User: The target is a DUF5678 domain-containing protein from a Nitrososphaerota archaeon: MATIAIKNVDERLHRQIKALASLRGKKMGEVVNEALRLWILLTAKGASMDDWMKLEEEARNDNAVYSREESTLRASHPGEYVALANGRLLGTYDTAKKAYAEVLNAGARHGIVTRIEEKQTKVIDLGWSVMEQLSQ
The starting minibinder is: SSRESVKLLLEELRKELKERLNKKGSFSIEIEDEDGSHEVLVIGKSKNVLKVIIMSNDEEVILDIVEEVKENVPAGIIVNFFVLPVEEEEEQ

This is the structural model for those sequences.
Amino acid sequence: MATIAIKNVDERLHRQIKALASLRGKKMGEVVNEALRLWILLTAKGASMDDWMKLEEEARNDNAVYSREESTLRASHPGEYVALANGRLLGTYDTAKKAYAEVLNAGARHGIVTRIEEKQTKVIDLGWSVMEQLSQ
Amino acid sequence: SSRESVKLLLEELRKELKERLNKKGSFSIEIEDEDGSHEVLVIGKSKNVLKVIIMSNDEEVILDIVEEVKENVPAGIIVNFFVLPVEEEEEQ
Repeated sequence: MATIAIKNVDERLHRQIKALASLRGKKMGEVVNEALRLWILLTAKGASMDDWMKLEEEARNDNAVYSREESTLRASHPGEYVALANGRLLGTYDTAKKAYAEVLNAGARHGIVTRIEEKQTKVIDLGWSVMEQLSQ
Repeated sequence: SSRESVKLLLEELRKELKERLNKKGSFSIEIEDEDGSHEVLVIGKSKNVLKVIIMSNDEEVILDIVEEVKENVPAGIIVNFFVLPVEEEEEQ
């Protein structure tokens, strides 16, 4: 880990990222590292931040579909792999590889592939995640 | 060959997933060979959601990475996969 000092950071941006880091229970170093890694990945591979924002919107749509369909899928297709992309359920498959091949065949850059469990899986702390809390 | 490089990427991915699933942060693995560049970046998004960004133009490599992740991540974790193409060099 290195300590660096950066001048001329937009004050509004700095306050926003500091507030979001605090709300998500992340240290500023973690957030900055994530941002730098993403920026390097996008820049080195010719992608733009605007393209990434569009991909994040696709991801939000796909996750919303999964949230709506999860209980039905758990009742009907336990043990199978579901594939979601382009804001819709593509199907269920017997392997993750087959499921993701359908995401690619649909021409999607974002997809969800997950195995359907008969019952709720225990919440697992990934160690990389920001603390998830329902602020009601 | 390029398949041996991909095997090394998958082995390193498996190792990192097993070691880091309960630790904060993110990790990336990059392999470059004569036939192309392949990179995977893994970021925790939320408690049960993992973000995986795959940079590759090779469909077989992409599918192998997806399978390796799903085999080494607990079944209840939702994985958001992003696939980004790698730009080819235009030099003569």
Where do they meet?

Advisor: The binder's fourth strand pairs with the target's backbone at Arg109 and Gly111, while its second helix rests against target Lys97, Tyr100 and Leu104. Other binder residues reach target Lys45, Trp52 and the tail around Trp128. Every structure and binding effect here is computed, not measured. Each step is compared with the template, the best design so far.

User: Binder Lys47 touches target Val123, and binder Phe81 rests on target Tyr100. What is the expected outcome of K47F with F81W?

Advisor: Probably much diminished binding. Phe47 adds a backbone hydrogen bond to target Ile124, and Trp81 reaches target Ile112 and Val113, but binder Leu63 loses target Ala101 and Leu104. The larger ring may displace the helix, though neither swap is isolated.

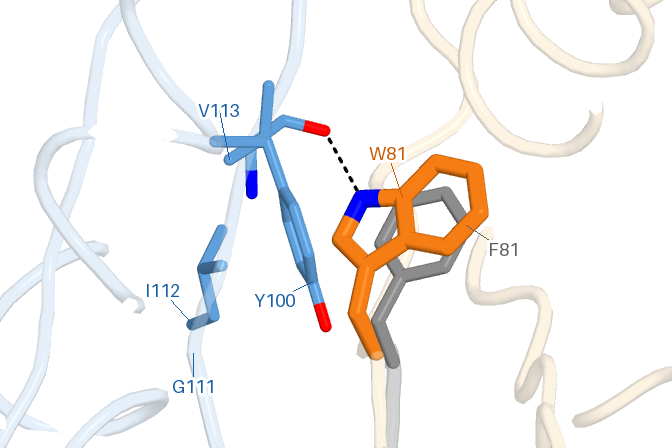
F81W near target Tyr100, Ile112 and Val113, with the old side chain gray, the new one orange and target residues blue. In every panel, a dashed line is a polar contact in that particular model; the text counts only contacts that most of the models share.

User: Binder Leu50 lies against target Leu126 and Trp128, and binder Glu59 against target Leu104. Are L50K and E59M likely to make the binder stickier?

Advisor: No, likely far less sticky, with no reliable placement on the target. Putting a charge against hydrophobic residues may be costly, but Met59 could also contribute.

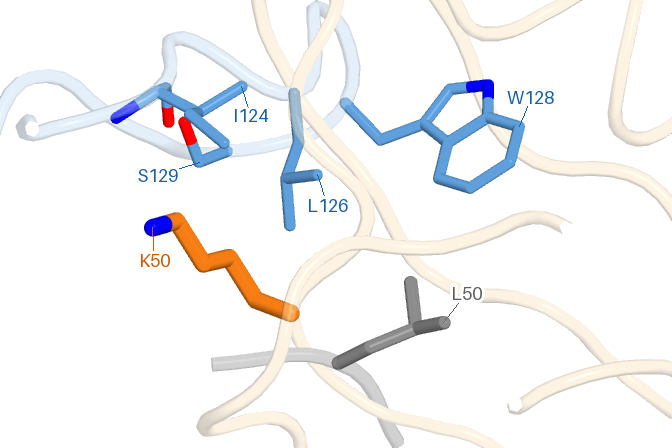
L50K overlaid on the template's pose, near target Leu126 and Trp128.

User: Binder Lys24 grazes target Trp128, and binder Val79 skims target Gly111 through Val113. Could K24F with V79Q weaken the interaction?

Advisor: Yes, it likely weakens it greatly. Phe24 meets target Lys26 and Trp128, and Gln79 forms a backbone hydrogen bond with target Val113. These gains leave the drop unexplained.

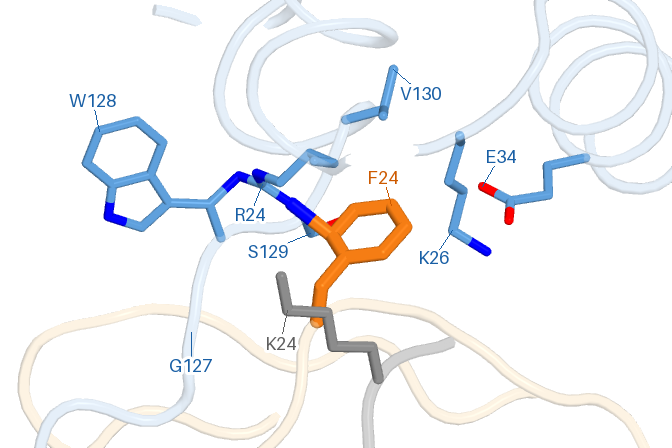
K24F near target Lys26 and Trp128.

User: Binder Arg20 brushes target Leu126 and Trp128, while binder Asn80 hydrogen-bonds to target Asn63 and touches His110. What's the outcome of R20I with N80Y?

Advisor: A large predicted reduction, and the complex becomes uncertain. Tyrosine may be too bulky for Asn80's polar niche, although the two swaps cannot be separated.

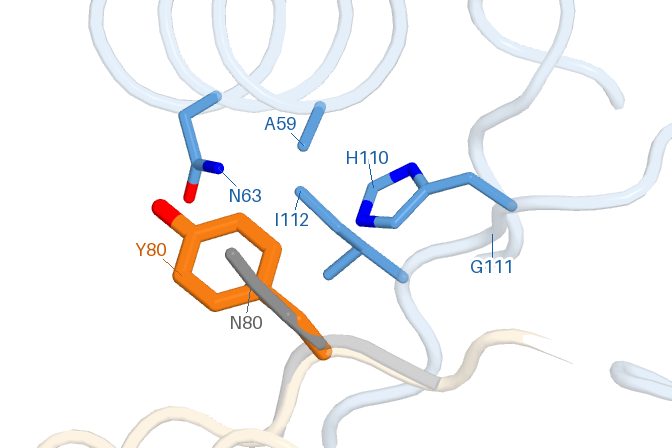
N80Y overlaid on the template's pose, near target Asn63 and His110.

User: Binder Leu21 contacts target Trp128, and binder Asp64 forms a salt bridge with target Lys97. What should we expect from L21F with D64F?

Advisor: Probably much weaker binding. Phe21 holds no consistent contact and Phe64 only grazes the lysine. Losing both the hydrophobic contact and the charge pair is a plausible cause.

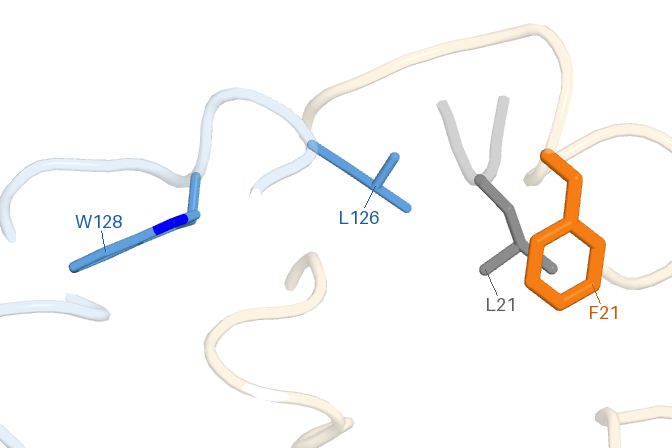
L21F near target Leu126 and Trp128.

User: Binder Ser26 and Gly76 lightly touch target Trp128 and Thr121, respectively. Would S26Q with G76T make it stickier?

Advisor: No, likely much less sticky. Gln26 makes only glancing contacts, while Thr76 hydrogen-bonds to target Thr121. The contacts offer no explanation, though the loop may need glycine's flexibility.

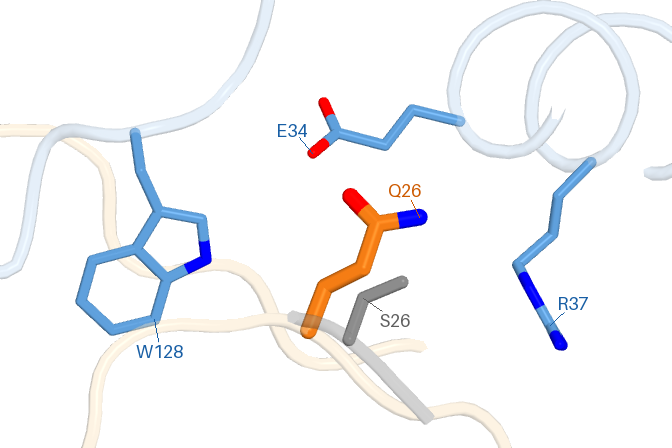
S26Q near target Glu34, Arg37 and Trp128.

User: Could S26Y with F81M weaken binding, given binder Ser26's faint contact with target Trp128 and binder Phe81's seat on target Tyr100?

Advisor: Yes, probably by a wide margin. Tyr26 only skims the target. Met81 keeps the tyrosine contact and backbone bond, but binder Met55 loses target Leu41. A flexible chain may substitute poorly for a flat ring, though Tyr26 could share the blame.

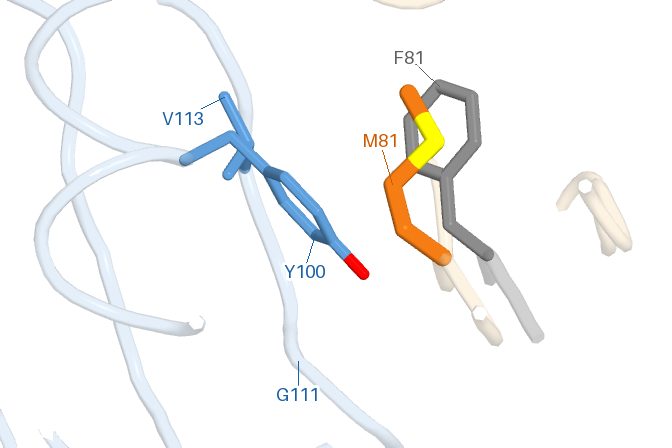
F81M near target Tyr100, Gly111 and Val113.

User: Besides touching target Tyr100, binder Phe81 bonds to target Gly111 through its backbone. What's the outcome of F81L alone?

Advisor: A large predicted reduction, with no dependable binding arrangement. Together with the tryptophan and methionine variants, this suggests that the site favors phenylalanine's particular size and shape.

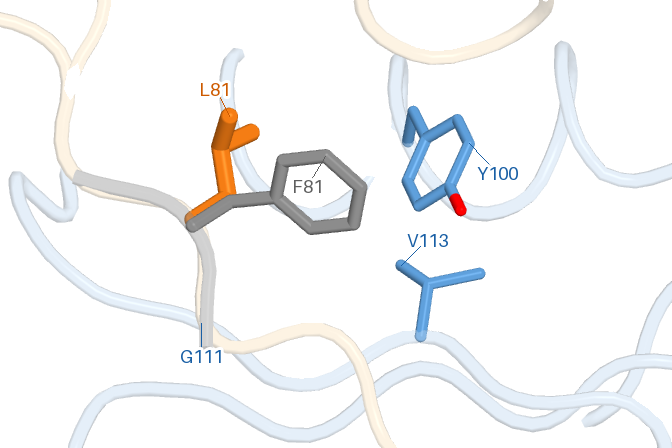
F81L near target Tyr100, Gly111 and Val113.

User: Binder Asn48 touches target Val123 and hydrogen-bonds to the backbone of target Ile124. What is expected of N48Y?

Advisor: Probably diminished binding. Tyr48 keeps the valine contact, but apparently gives up the hydrogen bond with nothing in return.

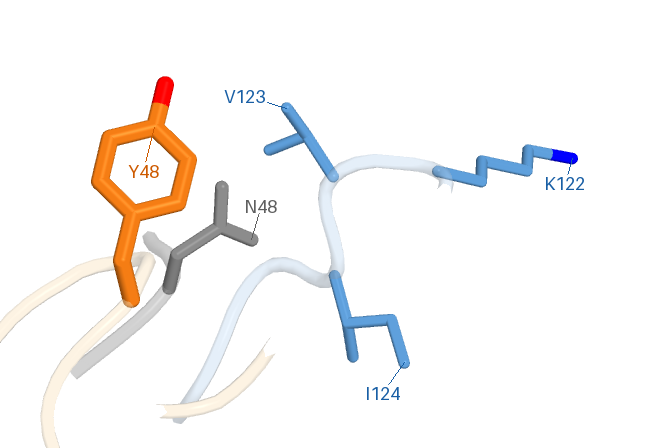
N48Y near target Val123 and Ile124.

User: Binder Ile78 sits against target Tyr66, and binder Leu84 brushes target Leu42, Trp52 and Leu55. Is I78G with L84M likely to be stickier?

Advisor: No, likely far less sticky, and the binder's position is unresolved. Glycine removes a hydrophobic side chain and may loosen the pairing strand, but Met84's share is unknown.

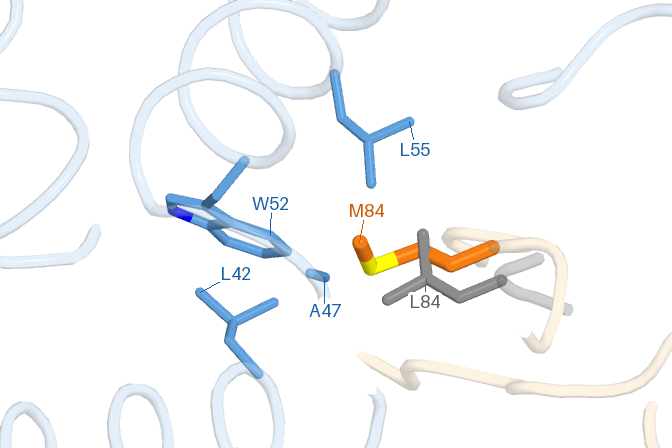
L84M near target Leu42, Trp52 and Leu55.

User: Binder Leu63 nestles among target Lys97, Tyr100, Ala101 and Leu104, and binder Ile77 meets target Ile124 and Leu126. Could L63I with I77L weaken the interaction?

Advisor: Yes, it likely weakens it sharply. Leu77 keeps both partners, but Ile63 loses Tyr100 and Ala101, and binder Asp64's salt bridge disappears. Branching nearer the backbone may spoil the helix's fit, though that swap is not tested alone.

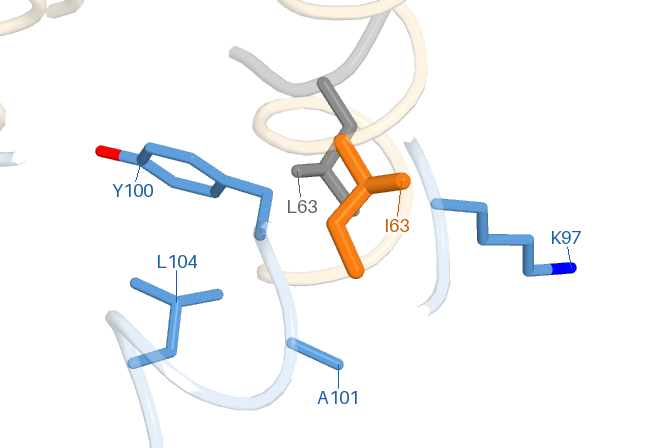
L63I near target Lys97, Tyr100, Ala101 and Leu104.

User: Binder Ile62 also leans on target Tyr100. What's the outcome of I62L?

Advisor: A large predicted reduction. Leu62 leaves the tyrosine and just grazes target Leu104, while binder Met55 loses target Leu41. The two isomers are equal in size, so shape seems to decide.

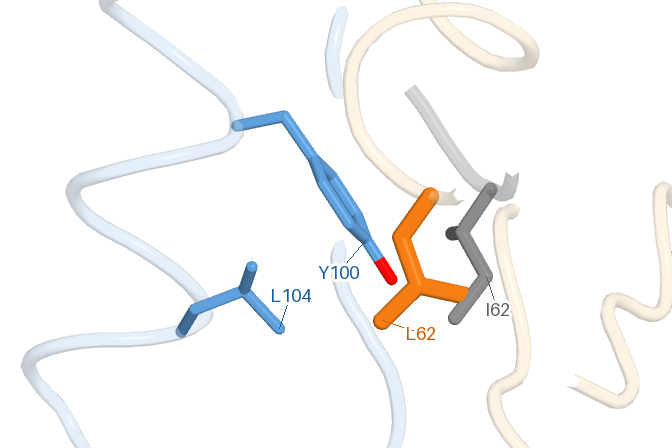
I62L near target Tyr100 and Leu104.

User: Binder Lys24 makes only slight contact with target Trp128. What is the expected outcome of K24G?

Advisor: Probably unchanged binding, so the template stays. Gly24 skims target Leu126 through Trp128, suggesting that the lysine contributes little.

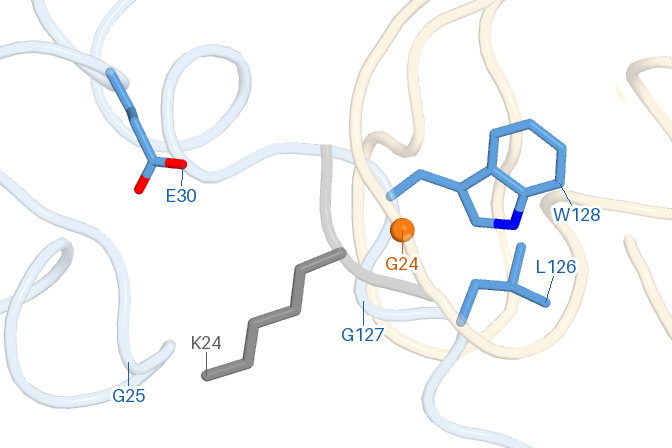
K24G near target Leu126, Gly127 and Trp128.

User: Binder Val83 touches target Tyr100 and pairs with the backbone of target Arg109. Is V83T likely to make the binder stickier?

Advisor: Yes, likely stickier, and it becomes the template. Thr83 keeps the backbone pairing, hydrogen-bonds to target Tyr100 and touches Leu104. Binder Glu67 also bonds to target Lys97's backbone. Threonine probably helps by preserving valine's strand-friendly shape while offering the tyrosine a hydroxyl.

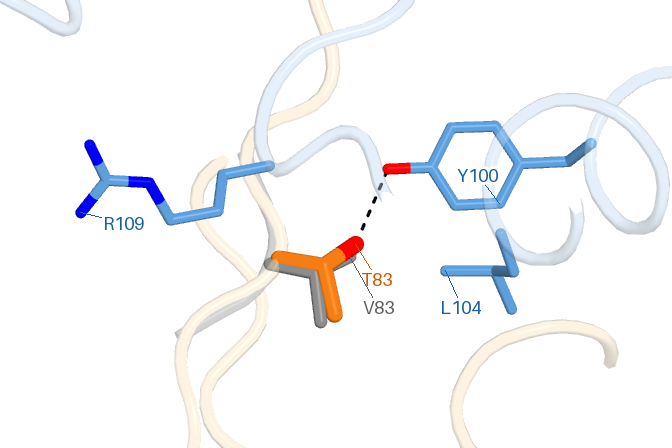
V83T near target Tyr100, Leu104 and Arg109.

User: In this template, binder Ile43 contacts target Glu132. Could I43K weaken the interaction?

Advisor: Unlikely; it should stay similar, and the swap is not kept. Lys43 finds no lasting partner, and binder Glu30 and Ser37 lose their bonds to target Lys45. Those particular contacts appear dispensable.

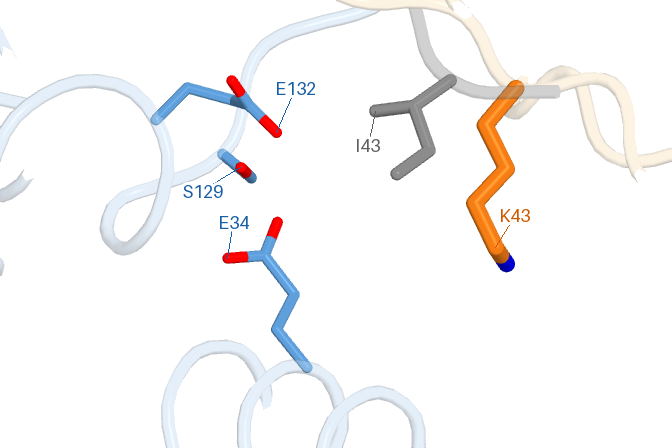
I43K near target Glu34, Ser129 and Glu132.

User: Binder Ala75 rests against target Glu117. What's the outcome of A75I?

Advisor: No meaningful predicted shift, so the template is unchanged. Ile75 touches the same glutamate, and extra hydrophobic bulk presumably gains little beside a charged residue.

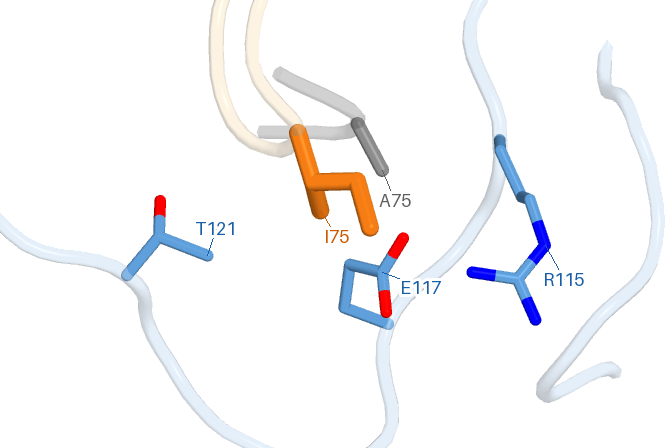
A75I near target Arg115, Glu117 and Thr121.

User: Binder Asn48 holds target Val123 and Ile124, while binder Lys70 touches target Ala96 and Val113 and hydrogen-bonds to the latter's backbone. What is expected of N48R with K70M?

Advisor: Probably improved binding, and both swaps join the template. Arg48 trades the tail for a salt bridge with target Glu70. Met70 loses the hydrogen bond but fits against target Tyr81, Ala96, Val113 and Thr114, a largely nonpolar patch that plausibly suits an uncharged chain. Binder Glu32 and Glu67 gain salt bridges to target Lys45 and Lys97, respectively, as binder Glu30 loses its own to Lys45. Neither swap can be credited alone.

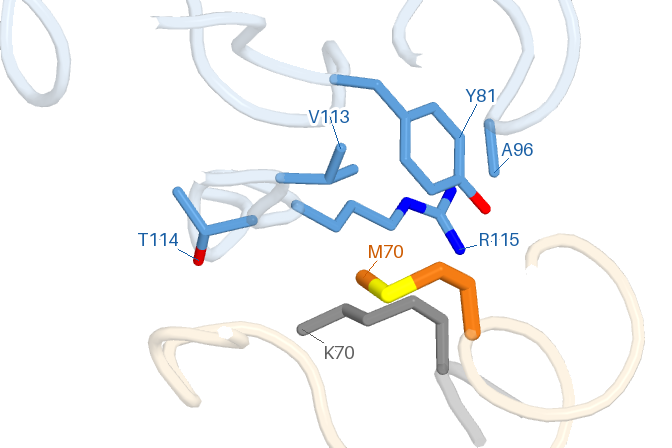
K70M near target Tyr81, Ala96, Val113 and Thr114.

User: Which design is best overall?

Advisor: The one carrying V83T, N48R and K70M, predicted to bind far better than the start, with a confidently modelled interface: SSRESVKLLLEELRKELKERLNKKGSFSIEIEDEDGSHEVLVIGKSKRVLKVIIMSNDEEVILDIVEEVMENVPAGIIVNFFTLPVEEEEEQ

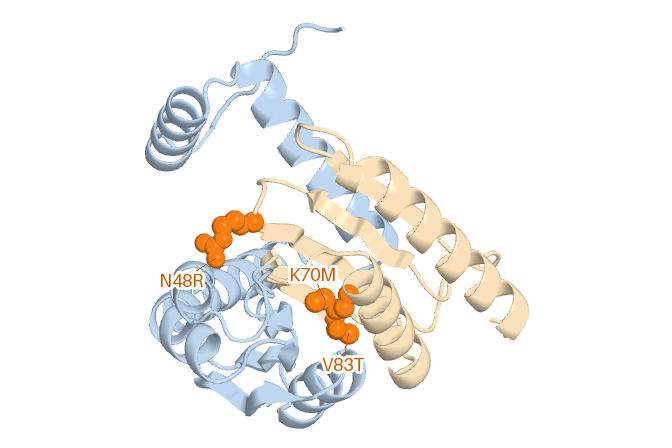
The final complex, with the target pale blue, the binder pale orange and the side chains that differ from the start as orange spheres.

User: What does this target want from a binder?

Advisor: The predictions favor a strand paired along target Arg109 to Arg115, with closely fitted side chains around target Tyr100: binder Phe81, Ile62 and Leu63, plus Thr83's hydroxyl. In the best model, binder Asn80 bonds to target Asn63 and His110, Ile78 covers target Tyr66, Phe82 meets target Trp52, and Met70 fills the patch by target Val113. Complementary charges surround this core, with binder acids facing target Lys45 and Lys97, and binder Arg48 and Lys51 facing target Glu70 and Glu56.

The predictions disfavor reshaping the core, even with swaps as mild as I62L or F81L. Added bulk at the edges brings no predicted gain at binder positions 24, 26 or 75, and the best model does without the target's tail around Trp128.